The target is a response regulator receiver protein from Hyellaceae.

Target sequence: MSEPIVFLVLSFKKRNRELLSQVLVQADYQVIAVGNYEELEQALFHSGTVNLGLIDLAVCDRRIGSYCEQLQAADIPFFAFTPQYNPVVEQDSLAHGARSVLVKPLVIKNLLSLINSLVGKLA

Starting minibinder sequence: SDEEKAEEILREQERDYREFVRLAREAAGDDKKVLAIQIAFVIINIAYIDEIDEMDLSPERKKELIRKLKEKVQEFLKKVREIIEEYRRRQ

Predicted starting complex, target first:
Amino acid sequence: MSEPIVFLVLSFKKRNRELLSQVLVQADYQVIAVGNYEELEQALFHSGTVNLGLIDLAVCDRRIGSYCEQLQAADIPFFAFTPQYNPVVEQDSLAHGARSVLVKPLVIKNLLSLINSLVGKLA
Amino acid sequence: SDEEKAEEILREQERDYREFVRLAREAAGDDKKVLAIQIAFVIINIAYIDEIDEMDLSPERKKELIRKLKEKVQEFLKKVREIIEEYRRRQ
Repeated sequence: MSEPIVFLVLSFKKRNRELLSQVLVQADYQVIAVGNYEELEQALFHSGTVNLGLIDLAVCDRRIGSYCEQLQAADIPFFAFTPQYNPVVEQDSLAHGARSVLVKPLVIKNLLSLINSLVGKLA
Repeated sequence: SDEEKAEEILREQERDYREFVRLAREAAGDDKKVLAIQIAFVIINIAYIDEIDEMDLSPERKKELIRKLKEKVQEFLKKVREIIEEYRRRQ
């Protein structure tokens, strides 16, 4: 365990960002928490290796493609969850490296399967 | 009504709590599975909190409901720590 496992948490809502970060910090992981596009860009510019991204999107919009491109360019696996289904946003995200885009209402079995797969690959 | 939907969310959270505690007990000893279970529960509750925010309810009522949802999340995280500690004592 010579290098820490680092998560990136993006959420536009502070309380959501805090809840996700709390779980990860409690489990002794390092967390980079960002609340907008500019903070993500700064974090990726200044950070070392990030092992997994958790992306809580408040709105499905075309900006998710830009996030996905940045994360893909940094070799960061990630998944996102959104409040509404949008097949264009989903296809763009997956084409740019998202491992999954989950849409409310969330199905527990599918969510667990995805997170188990991604977390299980961590060193 | 939005009040009825909010009460349904609280009932769903209670069912989720029981199911996820069961899952955490089954996964004890596998730290990555336990982490995945914790992350999933938090994500589900973030979705509940976001639903409450969008409802046609007074700001005071929303704050109370969100407080209850967050309290159950904290209760869950504490329960998982107890499960992990209990597992380790039996090793």

The structures and binding effects described here may be plausible, but all are computed and none is measured.

## Mutant 1

How do the binder mutations L23F, I44V and I46S affect affinity?

Prediction: Affinity is expected to be lower than for the starting design, which remains the current lead. In helix 1, F23 gains contact with target I108 and L112. In helix 2, however, V44 no longer reaches target I108, and the small, polar S46 lets go of target L20. Lost nonpolar contact may outweigh the gain.

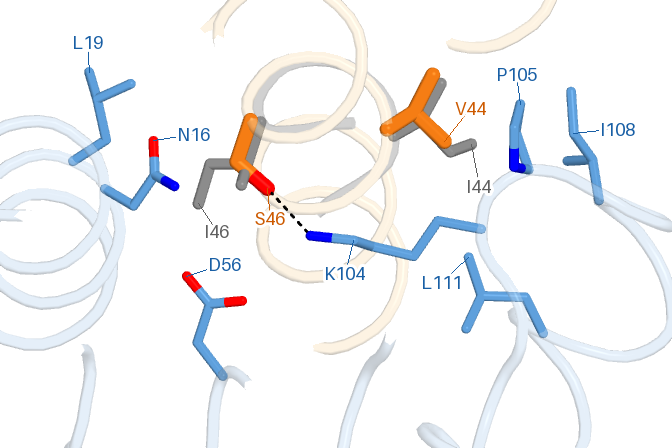
I46S and I44V near target N16, I108 and L111, with old side chains in gray, new ones in orange and target residues in blue. Only one of the repeated predictions is pictured each time, with dashes for its possible hydrogen bonds; the description keeps to bonds found in a majority of the models.

## Mutant 2

What happens with F20R, L35Y and I46K?

Prediction: Predicted affinity is far lower, and the mutations are dropped. No reliable complex emerges. In the current lead, binder F20 lies against target I108 and L112, L35 against F7, Y29 and V119, and I46 against N16 and L20. These largely nonpolar surfaces probably offer little to charged side chains, though no single mutation can be blamed.

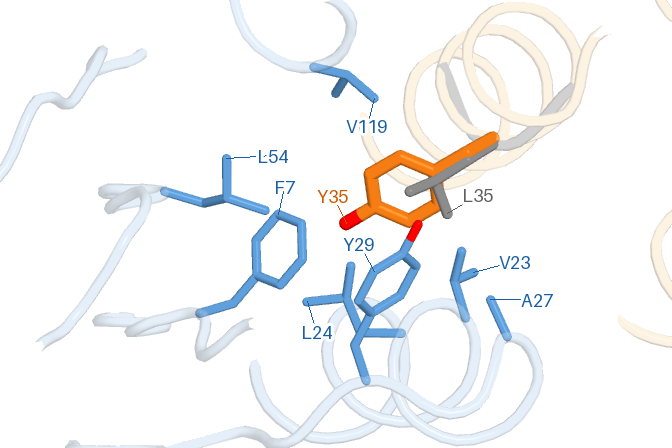
L35Y laid onto the earlier design's pose, near target F7, Y29 and V119.

## Mutant 3

What is the effect of K33D, D53E and Q74E?

Prediction: Predicted affinity hardly moves, so the current lead stays. Binder position 33 only grazes target N116 with either charge. E53 keeps the salt bridge to target R15 but loses the one to K13, and E74 preserves the hydrogen bond to target Q22. These polar positions seem to allow some variation.

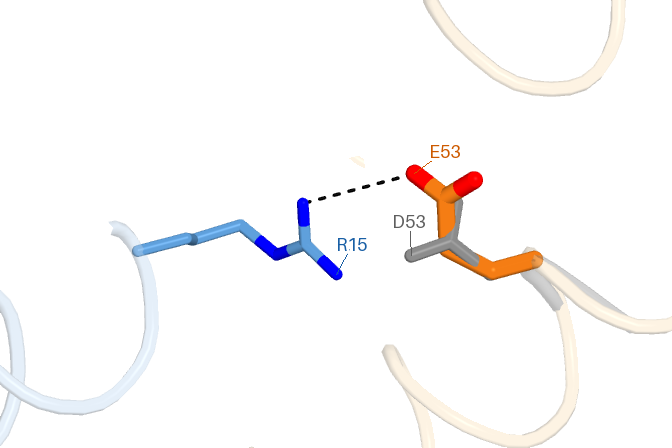
D53E beside target R15, with the old binder laid onto the new pose.

## Mutant 4

How does I39H alone change binding?

Prediction: It is expected to reduce affinity sharply and is not kept. Binder I39, in helix 2, sits against target L24 and I115. Histidine still touches both and adds V23, while binder K32 loses its hydrogen bond to the backbone of target L122. The likely cost is burying a polar ring among hydrocarbon side chains that cannot satisfy its nitrogens.

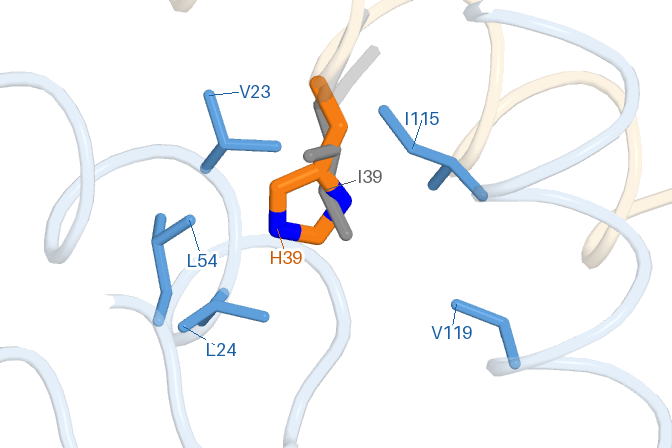
I39H among target V23, L24 and I115.

## Mutant 5

What follows from combining L35Y, A36G and V42A?

Prediction: Predicted affinity is lower, leaving the current lead in place. Binder Y35 keeps target Y29 and gains A27, but loses F7 and V119. G36 only brushes target I115 and N116, where alanine fitted closely, and A42 holds target V23 without reaching L19 or L20. The nonpolar fit probably loosens, and glycine may also destabilize helix 2.

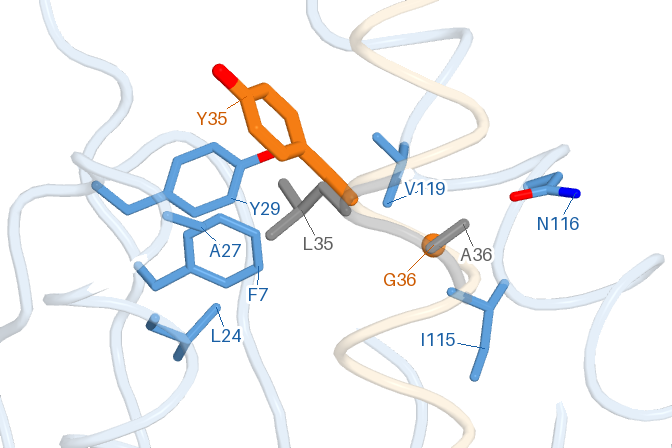
L35Y and A36G near target F7, Y29, I115, N116 and V119.

## Mutant 6

How does the binder fare with I43W, I46S and D50H?

Prediction: This set is expected to reduce affinity greatly and is discarded. The binder cannot be placed with confidence, so only the old contacts offer clues. Tryptophan may be too large for the space I43 fills against target F79, F81 and L111. Serine offers target L20 little nonpolar surface, and histidine removes the negative charge that paired with target K13.

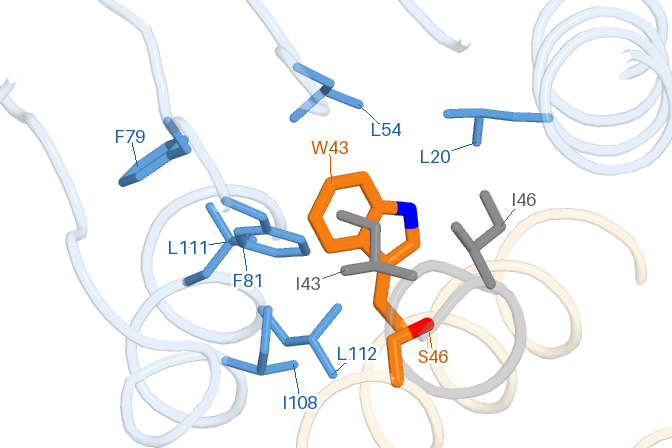
I43W and I46S near target L20, F79, F81 and L111.

## Mutant 7

What does Q38L do on its own?

Prediction: Q38L is expected to enhance affinity, and this mutant becomes the current lead. In helix 2, glutamine only skimmed target V23, whereas leucine rests against it, plausibly a better match for a nonpolar neighbor. Further along, binder I46 reaches target F81, D50 reaches P83 and E51 forms a salt bridge with K104, although binder D53 loses its bridge to target K13.

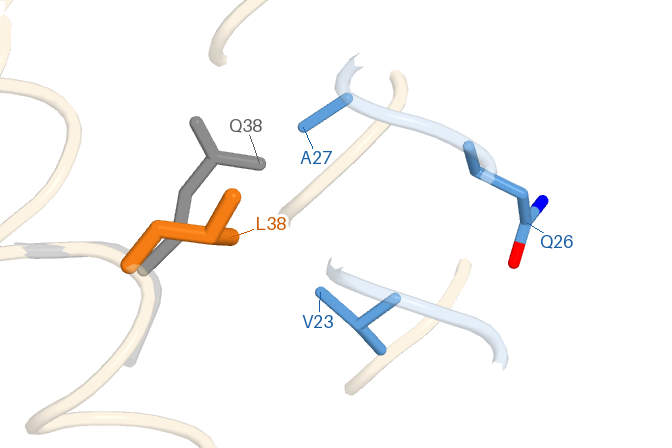
Q38L beside target V23, Q26 and A27.

## Mutant 8

What comes of L38Q, I44T and R81Q together?

Prediction: Predicted affinity is about the same, and the current lead keeps L38. Binder Q38 draws back from target V23, T44 loses target I108, and Q81 in helix 3 gives up a hydrogen bond to the backbone of target Q26. New contacts, including binder I46 with target L20 and Q74 with Q22, may compensate. The benefit of L38 may therefore depend on its context.

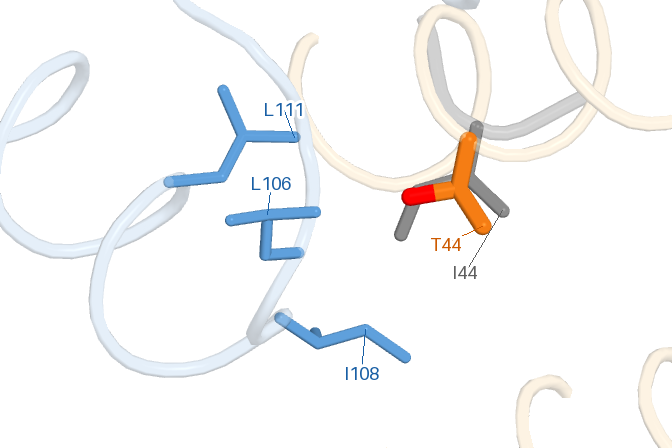
I44T near target L106, I108 and L111.

## Mutant 9

How do I37K, I43A and D50V affect the complex?

Prediction: Much lower affinity is predicted, and none is carried forward. The binding arrangement becomes uncertain. Binder I37 had only slight contact with target L112, so the other mutations are likelier causes. Alanine would leave a gap beside target F79 and F81, and valine cannot reproduce D50's salt bridge to target K13 or hydrogen bond to N16, even though it removes a like charge near target D56.

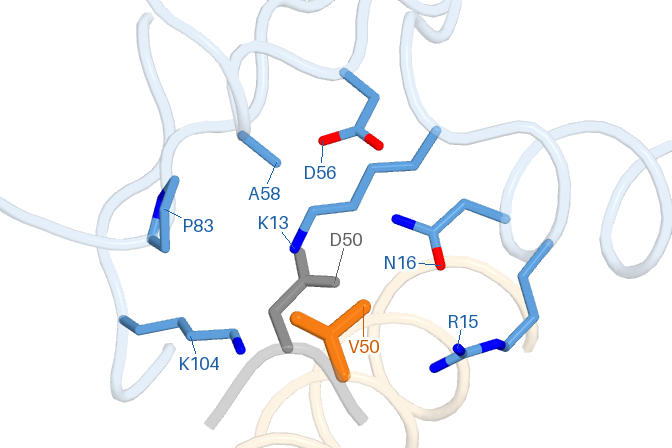
D50V near target K13, N16, D56 and P83.

## Mutant 10

What is the result of I44V, I49G and K70D?

Prediction: Predicted affinity is higher, and all three pass into the current lead. In helix 3, K70D replaces a positive charge beside target R15 with a negative one that forms a salt bridge. G49 largely withdraws from R15, which now hydrogen-bonds with binder N45 through a backbone group and loses its bridge to binder D53. V44 again gives up target I108. Better charge pairing is an appealing explanation, but the mutations are not tested separately.

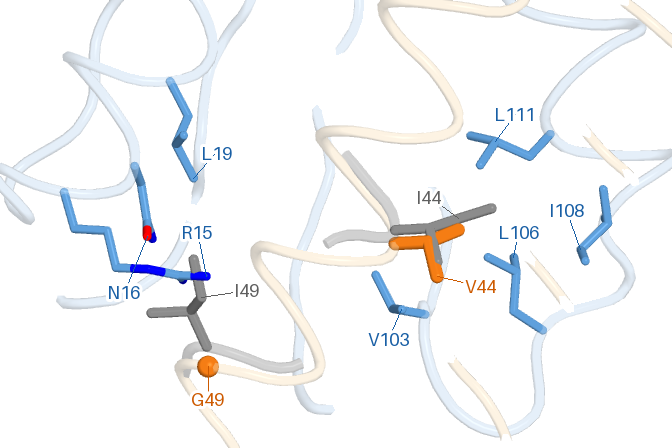
I44V and I49G near target R15, L106, I108 and L111.

## Mutant 11

What happens on adding A40R, I46H and Q74Y?

Prediction: Predicted affinity falls steeply, so the current lead is unchanged. Binder R40 hydrogen-bonds to the backbone of target L106 and touches I108, but loses alanine's fit against L111 and L112. H46 bonds to the backbone of target N16 while losing L20 and F81. Y74 trades a hydrogen bond to target Q22 for contact with L19 and Q22. The new hydrogen bonds seem a poor exchange for the lost nonpolar fit.

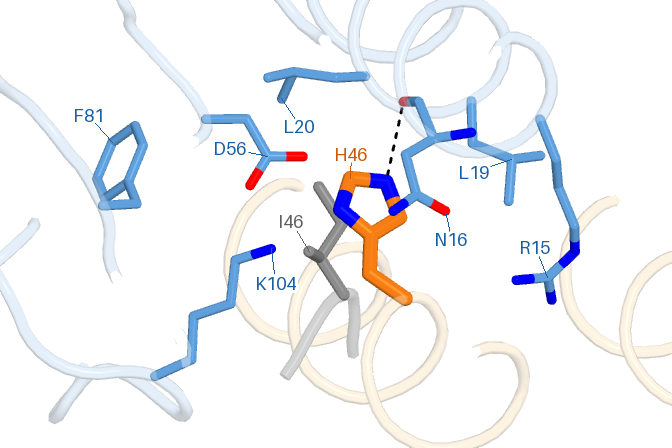
I46H near target N16, L20 and F81.

## Mutant 12

How does affinity respond to E12K, V42I and L77V?

Prediction: These mutations are expected to reduce affinity and are left behind. Reversing the charge at binder position 12, in helix 1, breaks a salt bridge with target K104. The shorter V77, in helix 3, loses target Q22 and scarcely reaches V23 or Q26. I42 retains target L19, L20 and V23, making it the least obvious cause.

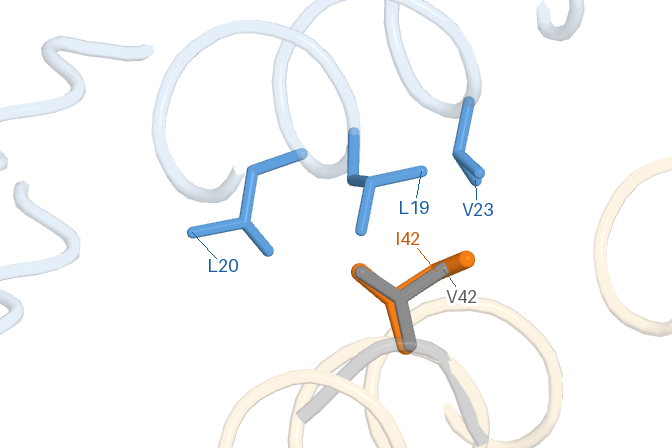
V42I against target L19, L20 and V23.

## Mutant 13

What do L23M, A36S and N45D change?

Prediction: Affinity is expected to stay roughly level, and the current lead stands. Binder M23 meets target L112 more fully, S36 adds a hydrogen bond to target N116, and D45 forms a salt bridge with target R15 in place of a hydrogen bond. Meanwhile, binder K32 loses target G120 and L77 loses V23. Added polar bonds may only repay the cost of shedding water.

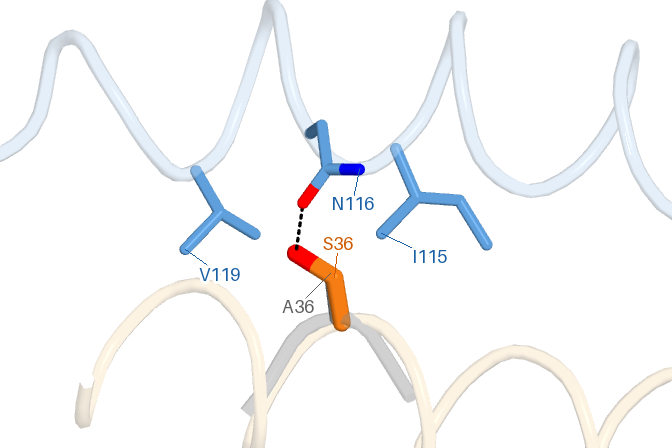
A36S beside target I115, N116 and V119.

## Mutant 14

What is the effect of L35F, A47P and R81S?

Prediction: Lower affinity is predicted, and the set is not retained. Binder F35 extends its contacts to target F7, V23, L24 and A27. However, P47 exchanges target P83 and V103 for K104, S81 loses target Q26, and binder K32 loses target G120 and L122. Proline lacks the backbone NH that a helix needs, so it may distort helix 2 and mask any benefit from phenylalanine.

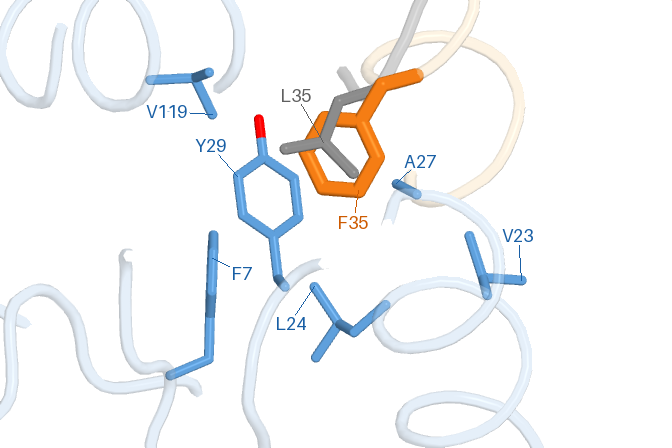
L35F among target F7, V23, L24, A27, Y29 and V119.

## Mutant 15

What difference does I37V make?

Prediction: Predicted affinity is essentially unchanged, and the current lead keeps I37. Either side chain makes only glancing contact with target L112, so removing a methyl group probably matters little. Binder K32 loses contact with target G120 at no evident cost.

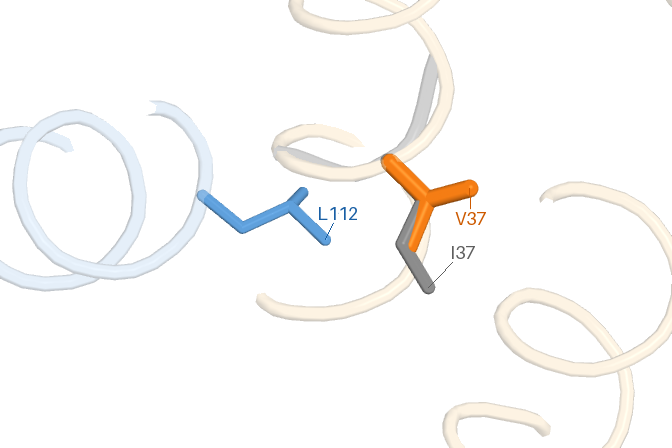
I37V beside target L112.

## Mutant 16

How does the binder fare with K32D, G49I and I66Y?

Prediction: The combination is expected to reduce affinity and is set aside. Binder D32 keeps target V119 but loses G120 and the backbone hydrogen bonds to L122 and A123, probably because aspartate is short and cannot donate them as lysine can. I49 and Y66 both lie against target R15, while binder N45 loses its hydrogen bond there. Either region could account for the decline.

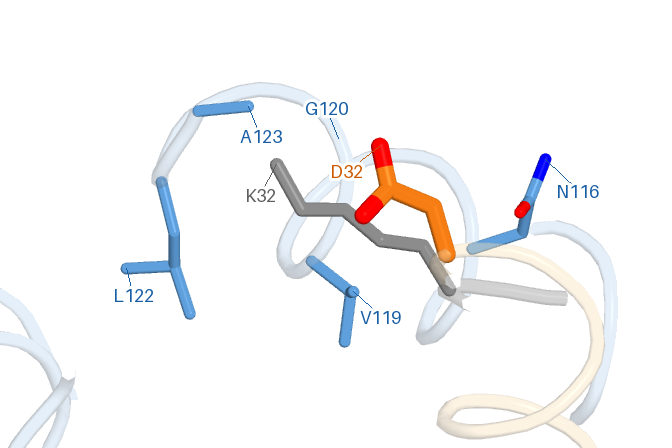
K32D near target V119, G120, L122 and A123.

## The final design

Mutant 10 is the best design overall, carrying Q38L, I44V, I49G and K70D. Its modelled interface is confident, and its predicted affinity is far higher than that of the starting design.

Final sequence: SDEEKAEEILREQERDYREFVRLAREAAGDDKKVLAILIAFVIVNIAYGDEIDEMDLSPERKKELIRKLDEKVQEFLKKVREIIEEYRRRQ

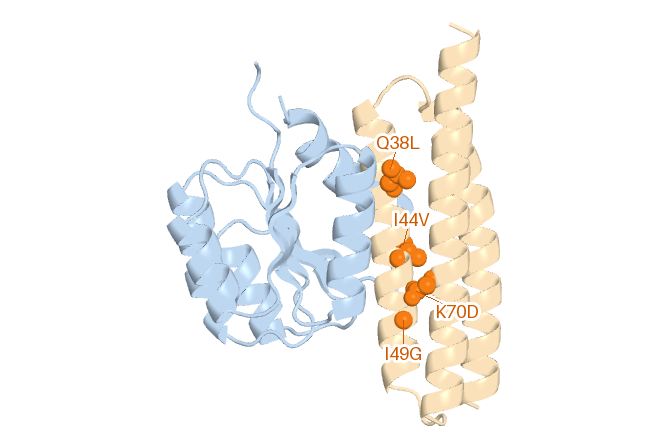
The whole final complex, with the target in pale blue, the binder in pale orange and side chains that differ from the start as orange spheres.

## What the predictions favor

The predictions favor a nonpolar face on binder helix 2. Binder L35 covers target Y29 and V119, L38 and V42 meet V23, I39 sits against L24, L54 and I115, I43 against F79, F81 and L111, and I46 against L20 and F81. Small side chains suit binder positions 36 and 40, close to target I115 and L111. Single mutations give the clearest evidence, favoring isoleucine over histidine at 39 and leucine over glutamine at 38. Positions 37 and 44 appear to tolerate valine.

Around this face, the favored design pairs binder acids with target bases: D50 with K13, D70 with R15, and E12 and E51 with K104. Binder K32 reaches the backbone at the target's C-terminus, while Q74, L77 and R81 lie along target Q22, V23 and Q26. Glycine at 49 may leave room around target R15.

The predictions argue against polar or charged residues at binder positions 39 and 46, a bulky charged residue at 40, large size changes at 43, proline within helix 2, and loss of the acid at 50. Apart from position 39, these warnings come from combined mutations and are less certain. Extra contacts or hydrogen bonds alone do not ensure higher predicted affinity, especially when they displace a close nonpolar fit.